# Replacements in an antibody Fv against a Carboxydothermus nucleotidyltransferase family protein

The starting design was an antibody Fv set against a largely helical surface of a nucleotidyltransferase family protein from Carboxydothermus. All structures and outcomes described here were computed, not measured.

Target: MEDKNFILNKLLENKNLLKTYNVSKIGLFGSFVRNEASQTSDIDLLIDFDEPVTIFQFVELKNALEELFKRKVDLGTFDAIKPVIMENILREAIIIEGL

Starting design: VH: EVQLVESGGGLVQPGGSLRLSCAASGFTISSYLIHWVRQAPGKGLEWVASIIPEYDATYYADSVKGRFTISADTSKNTAYLQMNSLRAEDTAVYYCARDRFMAFGYWGQGTLVTVSS VL: DIQMTQSPSSLSASVGDRVTITCRASQRVSKNNTLAWYQQKPGKAPKLLIYSASSLASGVPSRFSGSRSGTDFTLTISSLQPEDFATYYCQQTDYGQIFTFGQGTKVEIK

Computed backbone of the complex, before any changes:
């Protein structure tokens, strides 16, 4: 079964794709990070963009990530998460910066 | 298997209306970009309109703004193109397509619309 | 208002030839490598070959490649095969919202 290292390596291998979508920062959290993921678990990701993006670009990125992982991706942005929830996420998240 | 099947094409007089359908299978259209692209006989490809059904977010080519309306019914997994005030220049094969990596990765077979007296 | 100009409009080539098709944007495209290439055979829908200027779509033979230099985008077929005789289109997107195709390049048997 794919684990958090598989997810992280796949993201690092596809930095050019992420740059095409203006991604500057990405964080993996949730069941994959906690080693609780099943074969049907969604991949939980948070992202920041270098520049403002449209809803079209956001949806296209989510779809591209699902294509890469062959699995549903729950994609959000760091600035859209409520502070209380963000504290818990940041405690466990694995962050890739400098994209 | 991702499939898109267009229907509703036919012969219509200038000034008339026609509604095209794009029935999707193998995926749920709600969170994808669905596009209409047309090709006049012997000519190149022209993007017409796009929708993200979940957000009811739509964009149109300038050539069709105010005359065409793209829509979706997620309960039927189907997108639509309502074409009003049709002109001879709208004569084309109309393709439905789904996004893949900011491109048109999946295409239907097309449906022919002929606008003629 | 980005226009895409393909050249040549048509070409004749033999099996085994190296074929190059160029697409030029009228101004710098706003997002990195948002250009795609399509192949279309008569009576068929287009097929995606290249996305993000240089990424090969799944199931597309490695003889196809794409590259970018400024506002110039190139599709190359390194060794033309009988099934490659078709019309090729480039397509650019502006922020994933507006899509513009080149006029097409017909590749014919010599």

With each chain numbered sequentially, heavy-chain L33, I52, Y55, A57 and Y59 covered a hydrophobic patch formed by target I55, F56 and V59. The third heavy-chain loop reached target L17, Y21, E60, A64 and E67, while light-chain Y95 and Q97 lay along target T54, F56 and Q57. Each design was made from the best so far, called the baseline, and only improvements were carried forward.

## Heavy-chain S31L/Y59H

Heavy-chain S31 grazed target V59, K62 and N63, and Y59 rested on target F56. After S31L/Y59H, predicted affinity was about the same. The leucine met target K62 and made a backbone hydrogen bond to N63, while histidine preserved the F56 contact, suggesting that another flat ring could serve there.

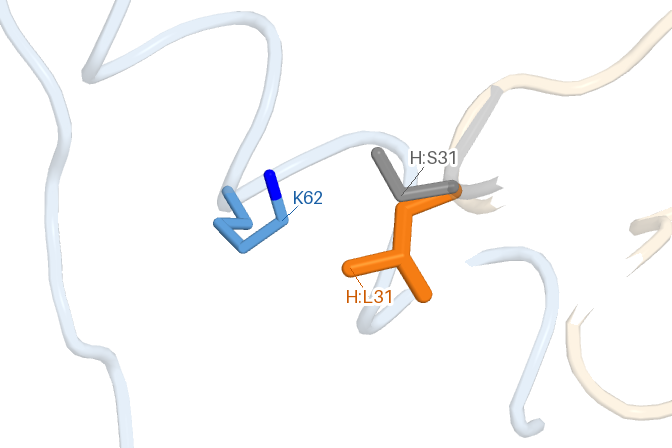
Heavy-chain S31L beside target K62, with the old side chain gray, the new one orange and the target blue. These views use one predicted model apiece and draw its polar contacts as dashes; the text follows the consensus of the predictions, so the two can differ.

## Heavy-chain I52Y/Y55K/Y59F

Together, these residues covered target I55, F56 and V59. Their replacement lowered predicted affinity far below the baseline. No reliable pose emerged, but added bulk and charge may have suited the hydrophobic patch poorly.

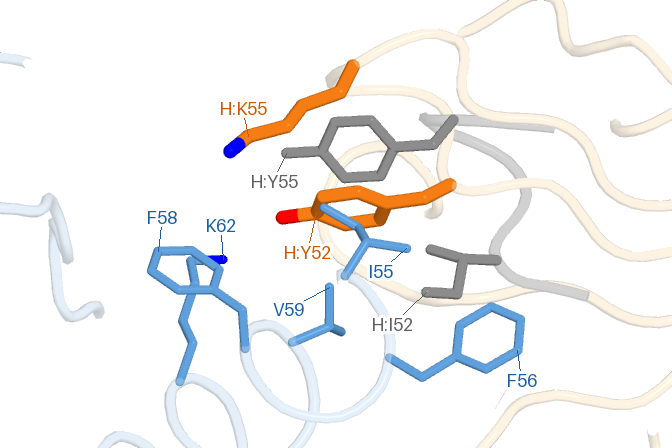
Heavy-chain I52Y/Y55K with target I55, F56, F58, V59 and K62.

## Heavy-chain Y32T/F101Y

Heavy-chain Y32 touched target N63, and F101 lay against target L17, A64 and E67. The variant was predicted to bind less well than the baseline. It could not be placed confidently, leaving the cause unresolved.

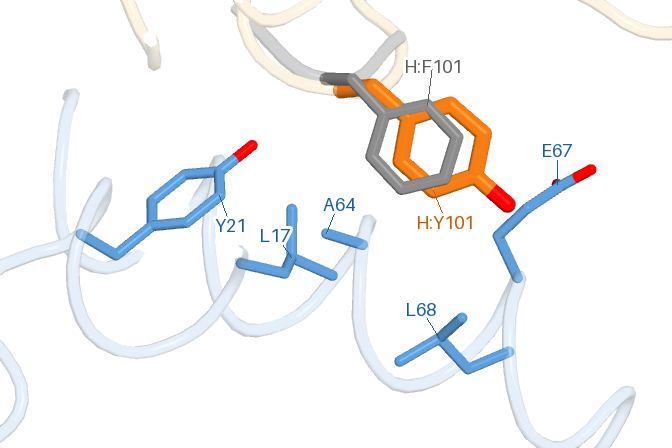
Heavy-chain F101Y, overlaid on the baseline pose, with target L17, Y21, A64 and E67.

## Heavy-chain L33V/A57G and light-chain Y95W

Heavy-chain L33 contacted target F56, V59 and E60, heavy-chain A57 met F56, and light-chain Y95 met target Q57. This design underperformed the baseline in predicted binding. Its pose was uncertain, though the two smaller residues may have left F56 less well covered.

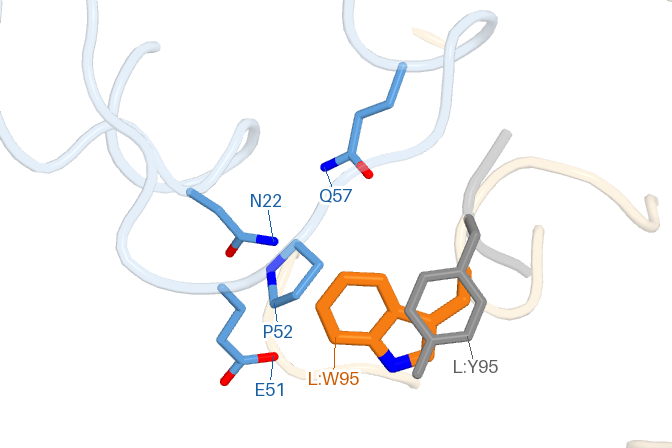
Light-chain Y95W with target N22, E51, P52 and Q57.

## Heavy-chain Y32L/L33N and light-chain G96Y

Heavy-chain Y32 and L33 spanned target F56, V59, E60 and N63, while light-chain G96 brushed F56 and E60. The variant was expected to bind far more weakly than the baseline. No dependable pose was found; a polar asparagine against the hydrophobic patch was one plausible cost.

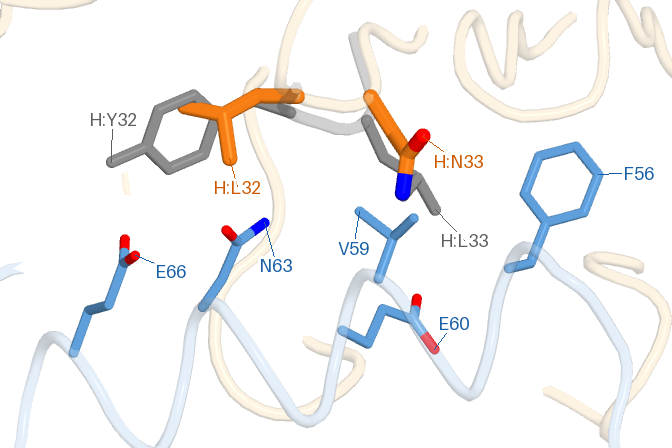
Heavy-chain Y32L/L33N, overlaid on the baseline pose, with target F56, V59, E60 and N63.

## Heavy-chain L33N/S50I and light-chain G96R

Heavy-chain L33 sat against target F56, V59 and E60, whereas heavy-chain S50 and light-chain G96 only skimmed F56. Computed binding was judged far worse than the baseline's. The pose was unresolved, but burial of the asparagine or crowding by the larger residues could have contributed.

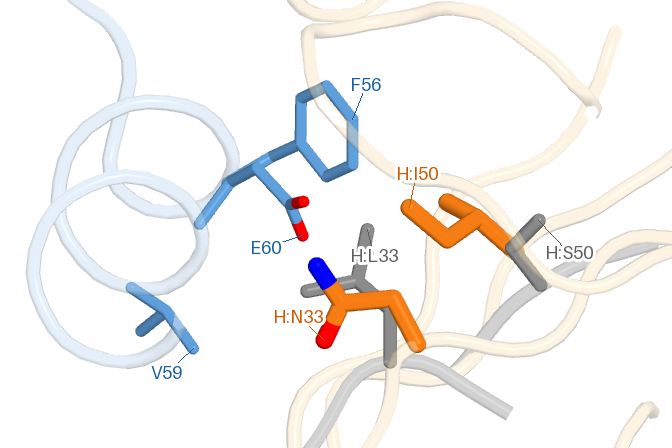
Heavy-chain L33N/S50I with target F56, V59 and E60.

## Heavy-chain L33I/D99S

Heavy-chain L33 touched target F56, V59 and E60, and D99 lay just within reach of target E60 and N63. After L33I/D99S, predicted affinity was higher, and this design became the baseline.

Isoleucine retained F56 and V59, and serine hydrogen-bonded to E60. Exchanging a carboxylate for a hydroxyl probably relieved repulsion from that glutamate, although neither replacement was tried alone. The pose also shifted: heavy-chain Y32, S50 and E54 gained contacts with target E67, F56 and K62, respectively, while heavy-chain Y55, A57 and F101 lost theirs with target I55, F56 and A64.

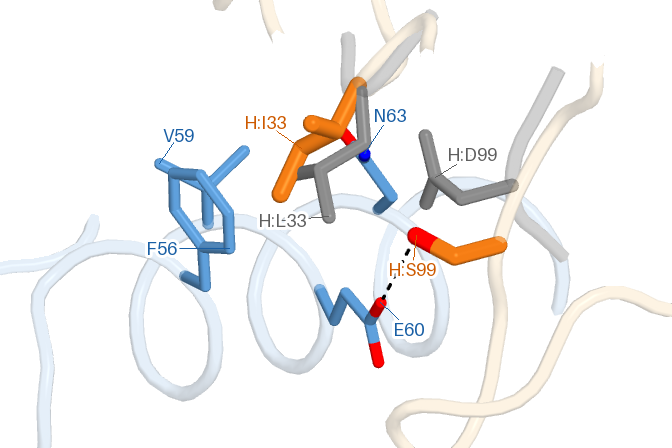
Heavy-chain L33I/D99S with target F56, V59, E60 and N63.

## Heavy-chain I52W and light-chain K31H/N32H

Heavy-chain I52 covered the hydrophobic patch. Light-chain K31 formed a salt bridge with target D50, and its neighbour N32 grazed target N22, E51 and Q57. Relative to the baseline, the replacements sharply lowered predicted affinity. Without a trustworthy pose, an oversized tryptophan and loss of the lysine's charge remained only possible explanations.

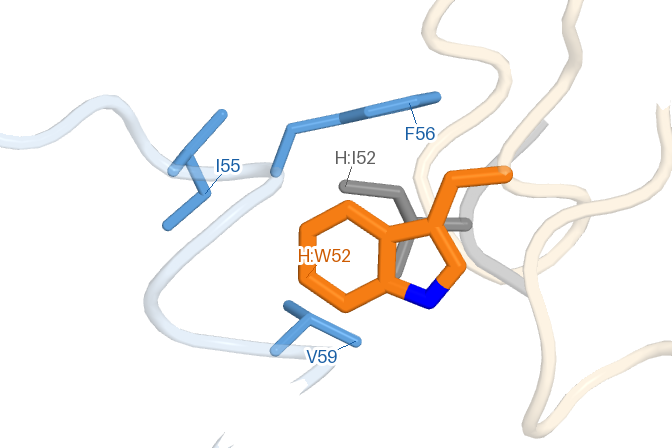
Heavy-chain I52W with target I55, F56 and V59.

## Heavy-chain I33L/S50Y and light-chain F99G

All three original residues contacted target F56. The variant was modelled as binding less well than the baseline. Leucine and tyrosine still touched F56, but glycine made no lasting contact. Heavy-chain I52 and Y59 also lost F56 as heavy-chain S99 and light-chain T93 gained it, suggesting a less favorable arrangement around that ring.

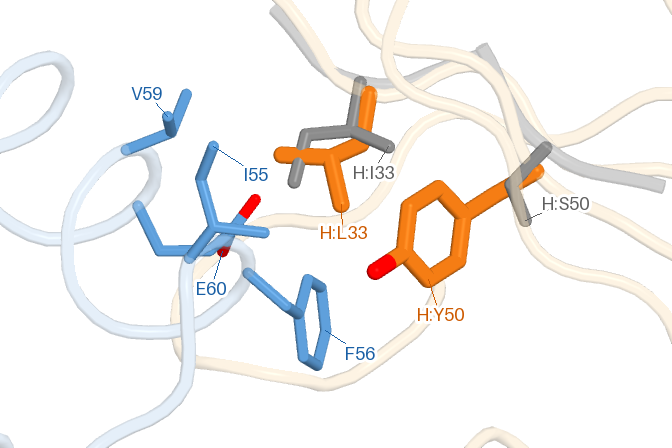
Heavy-chain I33L/S50Y with target I55, F56, V59 and E60.

## Heavy-chain R100A and light-chain T34N

Heavy-chain R100 touched target A64 and formed a salt bridge with E67; light-chain T34 had no stable contact. This design roughly matched the baseline in predicted binding and was not retained. Alanine only brushed target Y21 and E60, and asparagine stayed uninvolved. The salt bridge seemed dispensable, perhaps offset by new contacts from heavy-chain I33 to target E60 and heavy-chain Y55 to target I55.

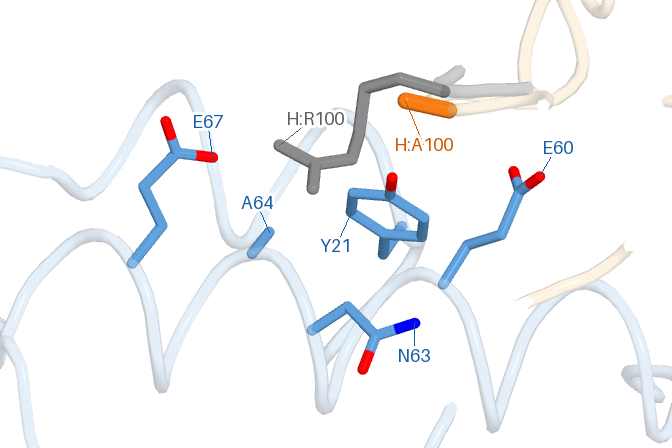
Heavy-chain R100A with target Y21, E60, A64 and E67.

## Heavy-chain Y32N/M102W and light-chain S30T

Heavy-chain Y32 engaged target N63 and E67, heavy-chain M102 met target F56, Q57 and E60, and light-chain S30 skimmed target E51. Weaker binding than the baseline's was predicted. Tryptophan added target Y21 and threonine hydrogen-bonded to E51, but asparagine scarcely reached N63. Losing the tyrosine's contacts may have outweighed those gains.

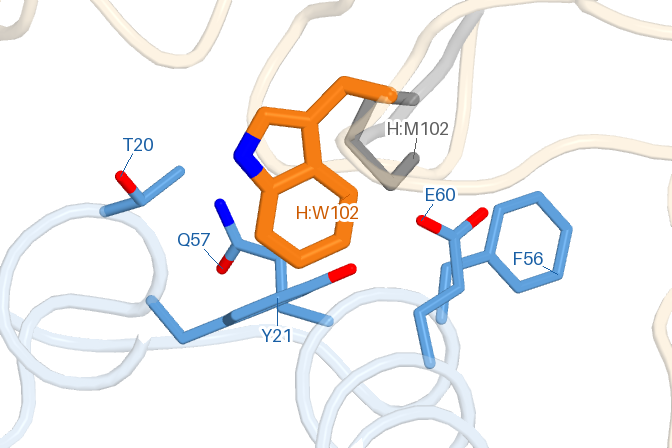
Heavy-chain M102W with target Y21, F56, Q57 and E60.

## Heavy-chain S99E/R100K/F101N

Heavy-chain S99 hydrogen-bonded to target E60, R100 paired with target E67, and F101 rested on target L17, T20 and Y21. Against the baseline, computed binding was judged far worse. No convincing pose resulted, but glutamate may have repelled E60 while asparagine gave up aromatic packing.

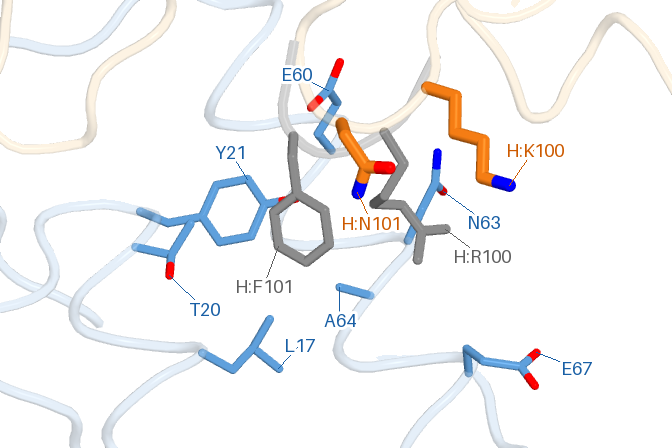
Heavy-chain R100K/F101N with target L17, T20, Y21, E60 and E67.

## Heavy-chain I33F/Y55N and light-chain I98N

Heavy-chain I33 touched target F56 and V59, heavy-chain Y55 touched V59, and light-chain I98 had no persistent contact. After these replacements, predicted affinity was much lower. The pose was uncertain, though phenylalanine may have been too large for the space beside F56.

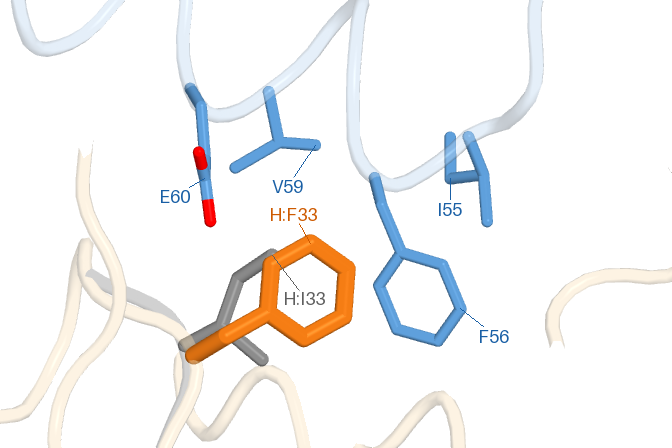
Heavy-chain I33F with target I55, F56, V59 and E60.

## Heavy-chain I52L/R100A/F101Y

Heavy-chain I52 covered the hydrophobic patch, R100 engaged target A64 and E67, and F101 lay on target L17, T20 and Y21. The replacements raised predicted affinity, establishing a new baseline.

In a shifted pose, leucine kept the patch, alanine grazed target E60, and tyrosine met target L17 and A64 while retaining a backbone hydrogen bond to E60. Other residues gained packing on target Y21, I55 and E60, although the links to target K62 and E67 were lost and heavy-chain I33 left target V59. Better overall fit may have compensated. F101Y had fared worse alongside heavy-chain Y32T, so its own contribution remained unclear.

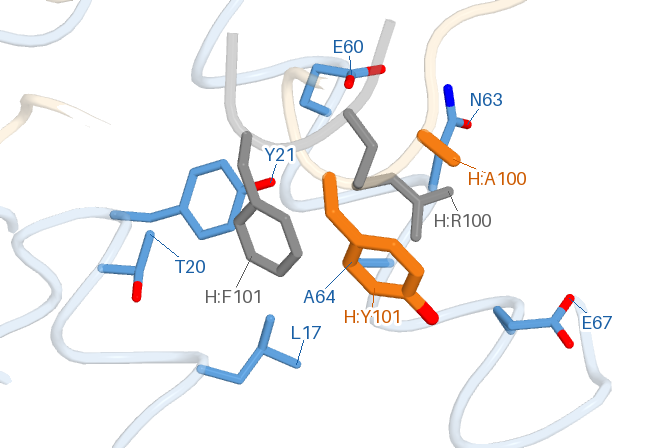
Heavy-chain R100A/F101Y with target L17, Y21, E60, A64 and E67.

## Heavy-chain Y32E/L52I and light-chain G96R

Heavy-chain Y32 rested on target N63, heavy-chain L52 covered the patch, and light-chain G96 brushed target F56. The variant was predicted to bind far less well than the baseline. Isoleucine kept the patch, but glutamate hardly touched N63, arginine found no stable partner, and light-chain Y95 lost its backbone hydrogen bond to target T54. The new charges may have been poorly accommodated.

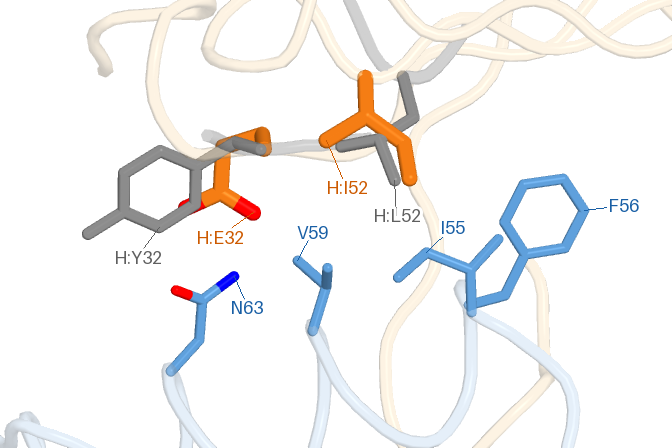
Heavy-chain Y32E/L52I with target I55, F56, V59 and N63.

## Heavy-chain M102L and light-chain S55N/Y95M

Heavy-chain M102 contacted target Y21, Q57 and E60. Light-chain S55 made no regular contact, and Y95 formed a backbone hydrogen bond with target T54. This design outperformed the baseline in predicted binding and replaced it. Leucine preserved the contacts of M102, asparagine remained uninvolved, and the new methionine kept the hydrogen bond while also packing against T54. That packing may have helped, but no replacement was isolated.

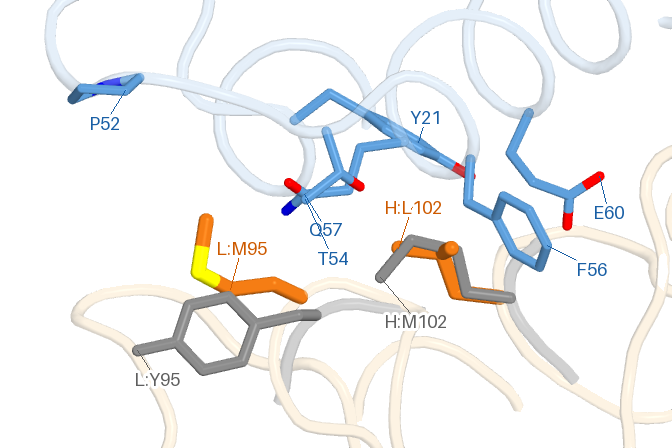
Heavy-chain M102L and light-chain Y95M with target Y21, T54, Q57 and E60.

## The resulting design

The best design combined heavy-chain L33I/I52L/D99S/R100A/F101Y/M102L with light-chain S55N/Y95M. Its interface was modelled confidently, and its predicted binding was far better than the starting design's.

Final sequence: VH: EVQLVESGGGLVQPGGSLRLSCAASGFTISSYIIHWVRQAPGKGLEWVASILPEYDATYYADSVKGRFTISADTSKNTAYLQMNSLRAEDTAVYYCARSAYLAFGYWGQGTLVTVSS VL: DIQMTQSPSSLSASVGDRVTITCRASQRVSKNNTLAWYQQKPGKAPKLLIYSASNLASGVPSRFSGSRSGTDFTLTISSLQPEDFATYYCQQTDMGQIFTFGQGTKVEIK

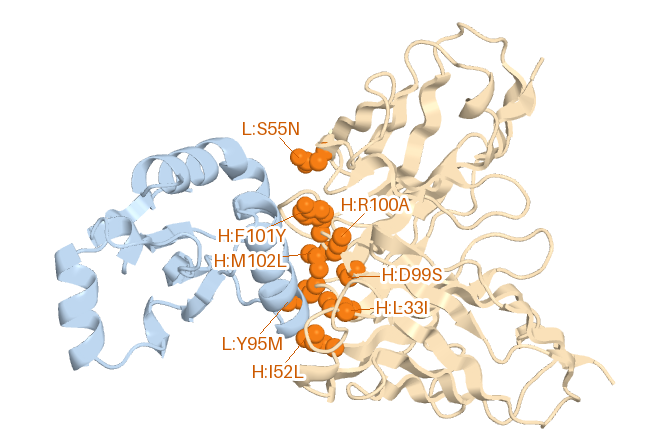
The final complex, with the target pale blue, the binder pale orange and the replaced side chains as orange spheres.

Although replacements were always assessed in groups, the predictions favored surrounding target I55, F56 and V59 with medium-sized aliphatic residues at heavy-chain 33 and 52, rings at heavy-chain 55 and 59, and small residues at heavy-chain 50 and light-chain 96. Target E60 was best served by serine at heavy-chain 99 and backbone hydrogen bonds from heavy-chain 101 and 102, where an aromatic ring and a leucine covered target L17 and Y21. At the rim, the favored design kept heavy-chain Y32 on target N63, light-chain K31 on target D50 and light-chain M95 on target T54, without needing a salt bridge to target E67.

The predictions disfavored combinations that placed polar or aromatic residues at heavy-chain 33, large rings at heavy-chain 52, an acid at heavy-chain 99 or bulk at light-chain 96, as well as every design that replaced heavy-chain Y32.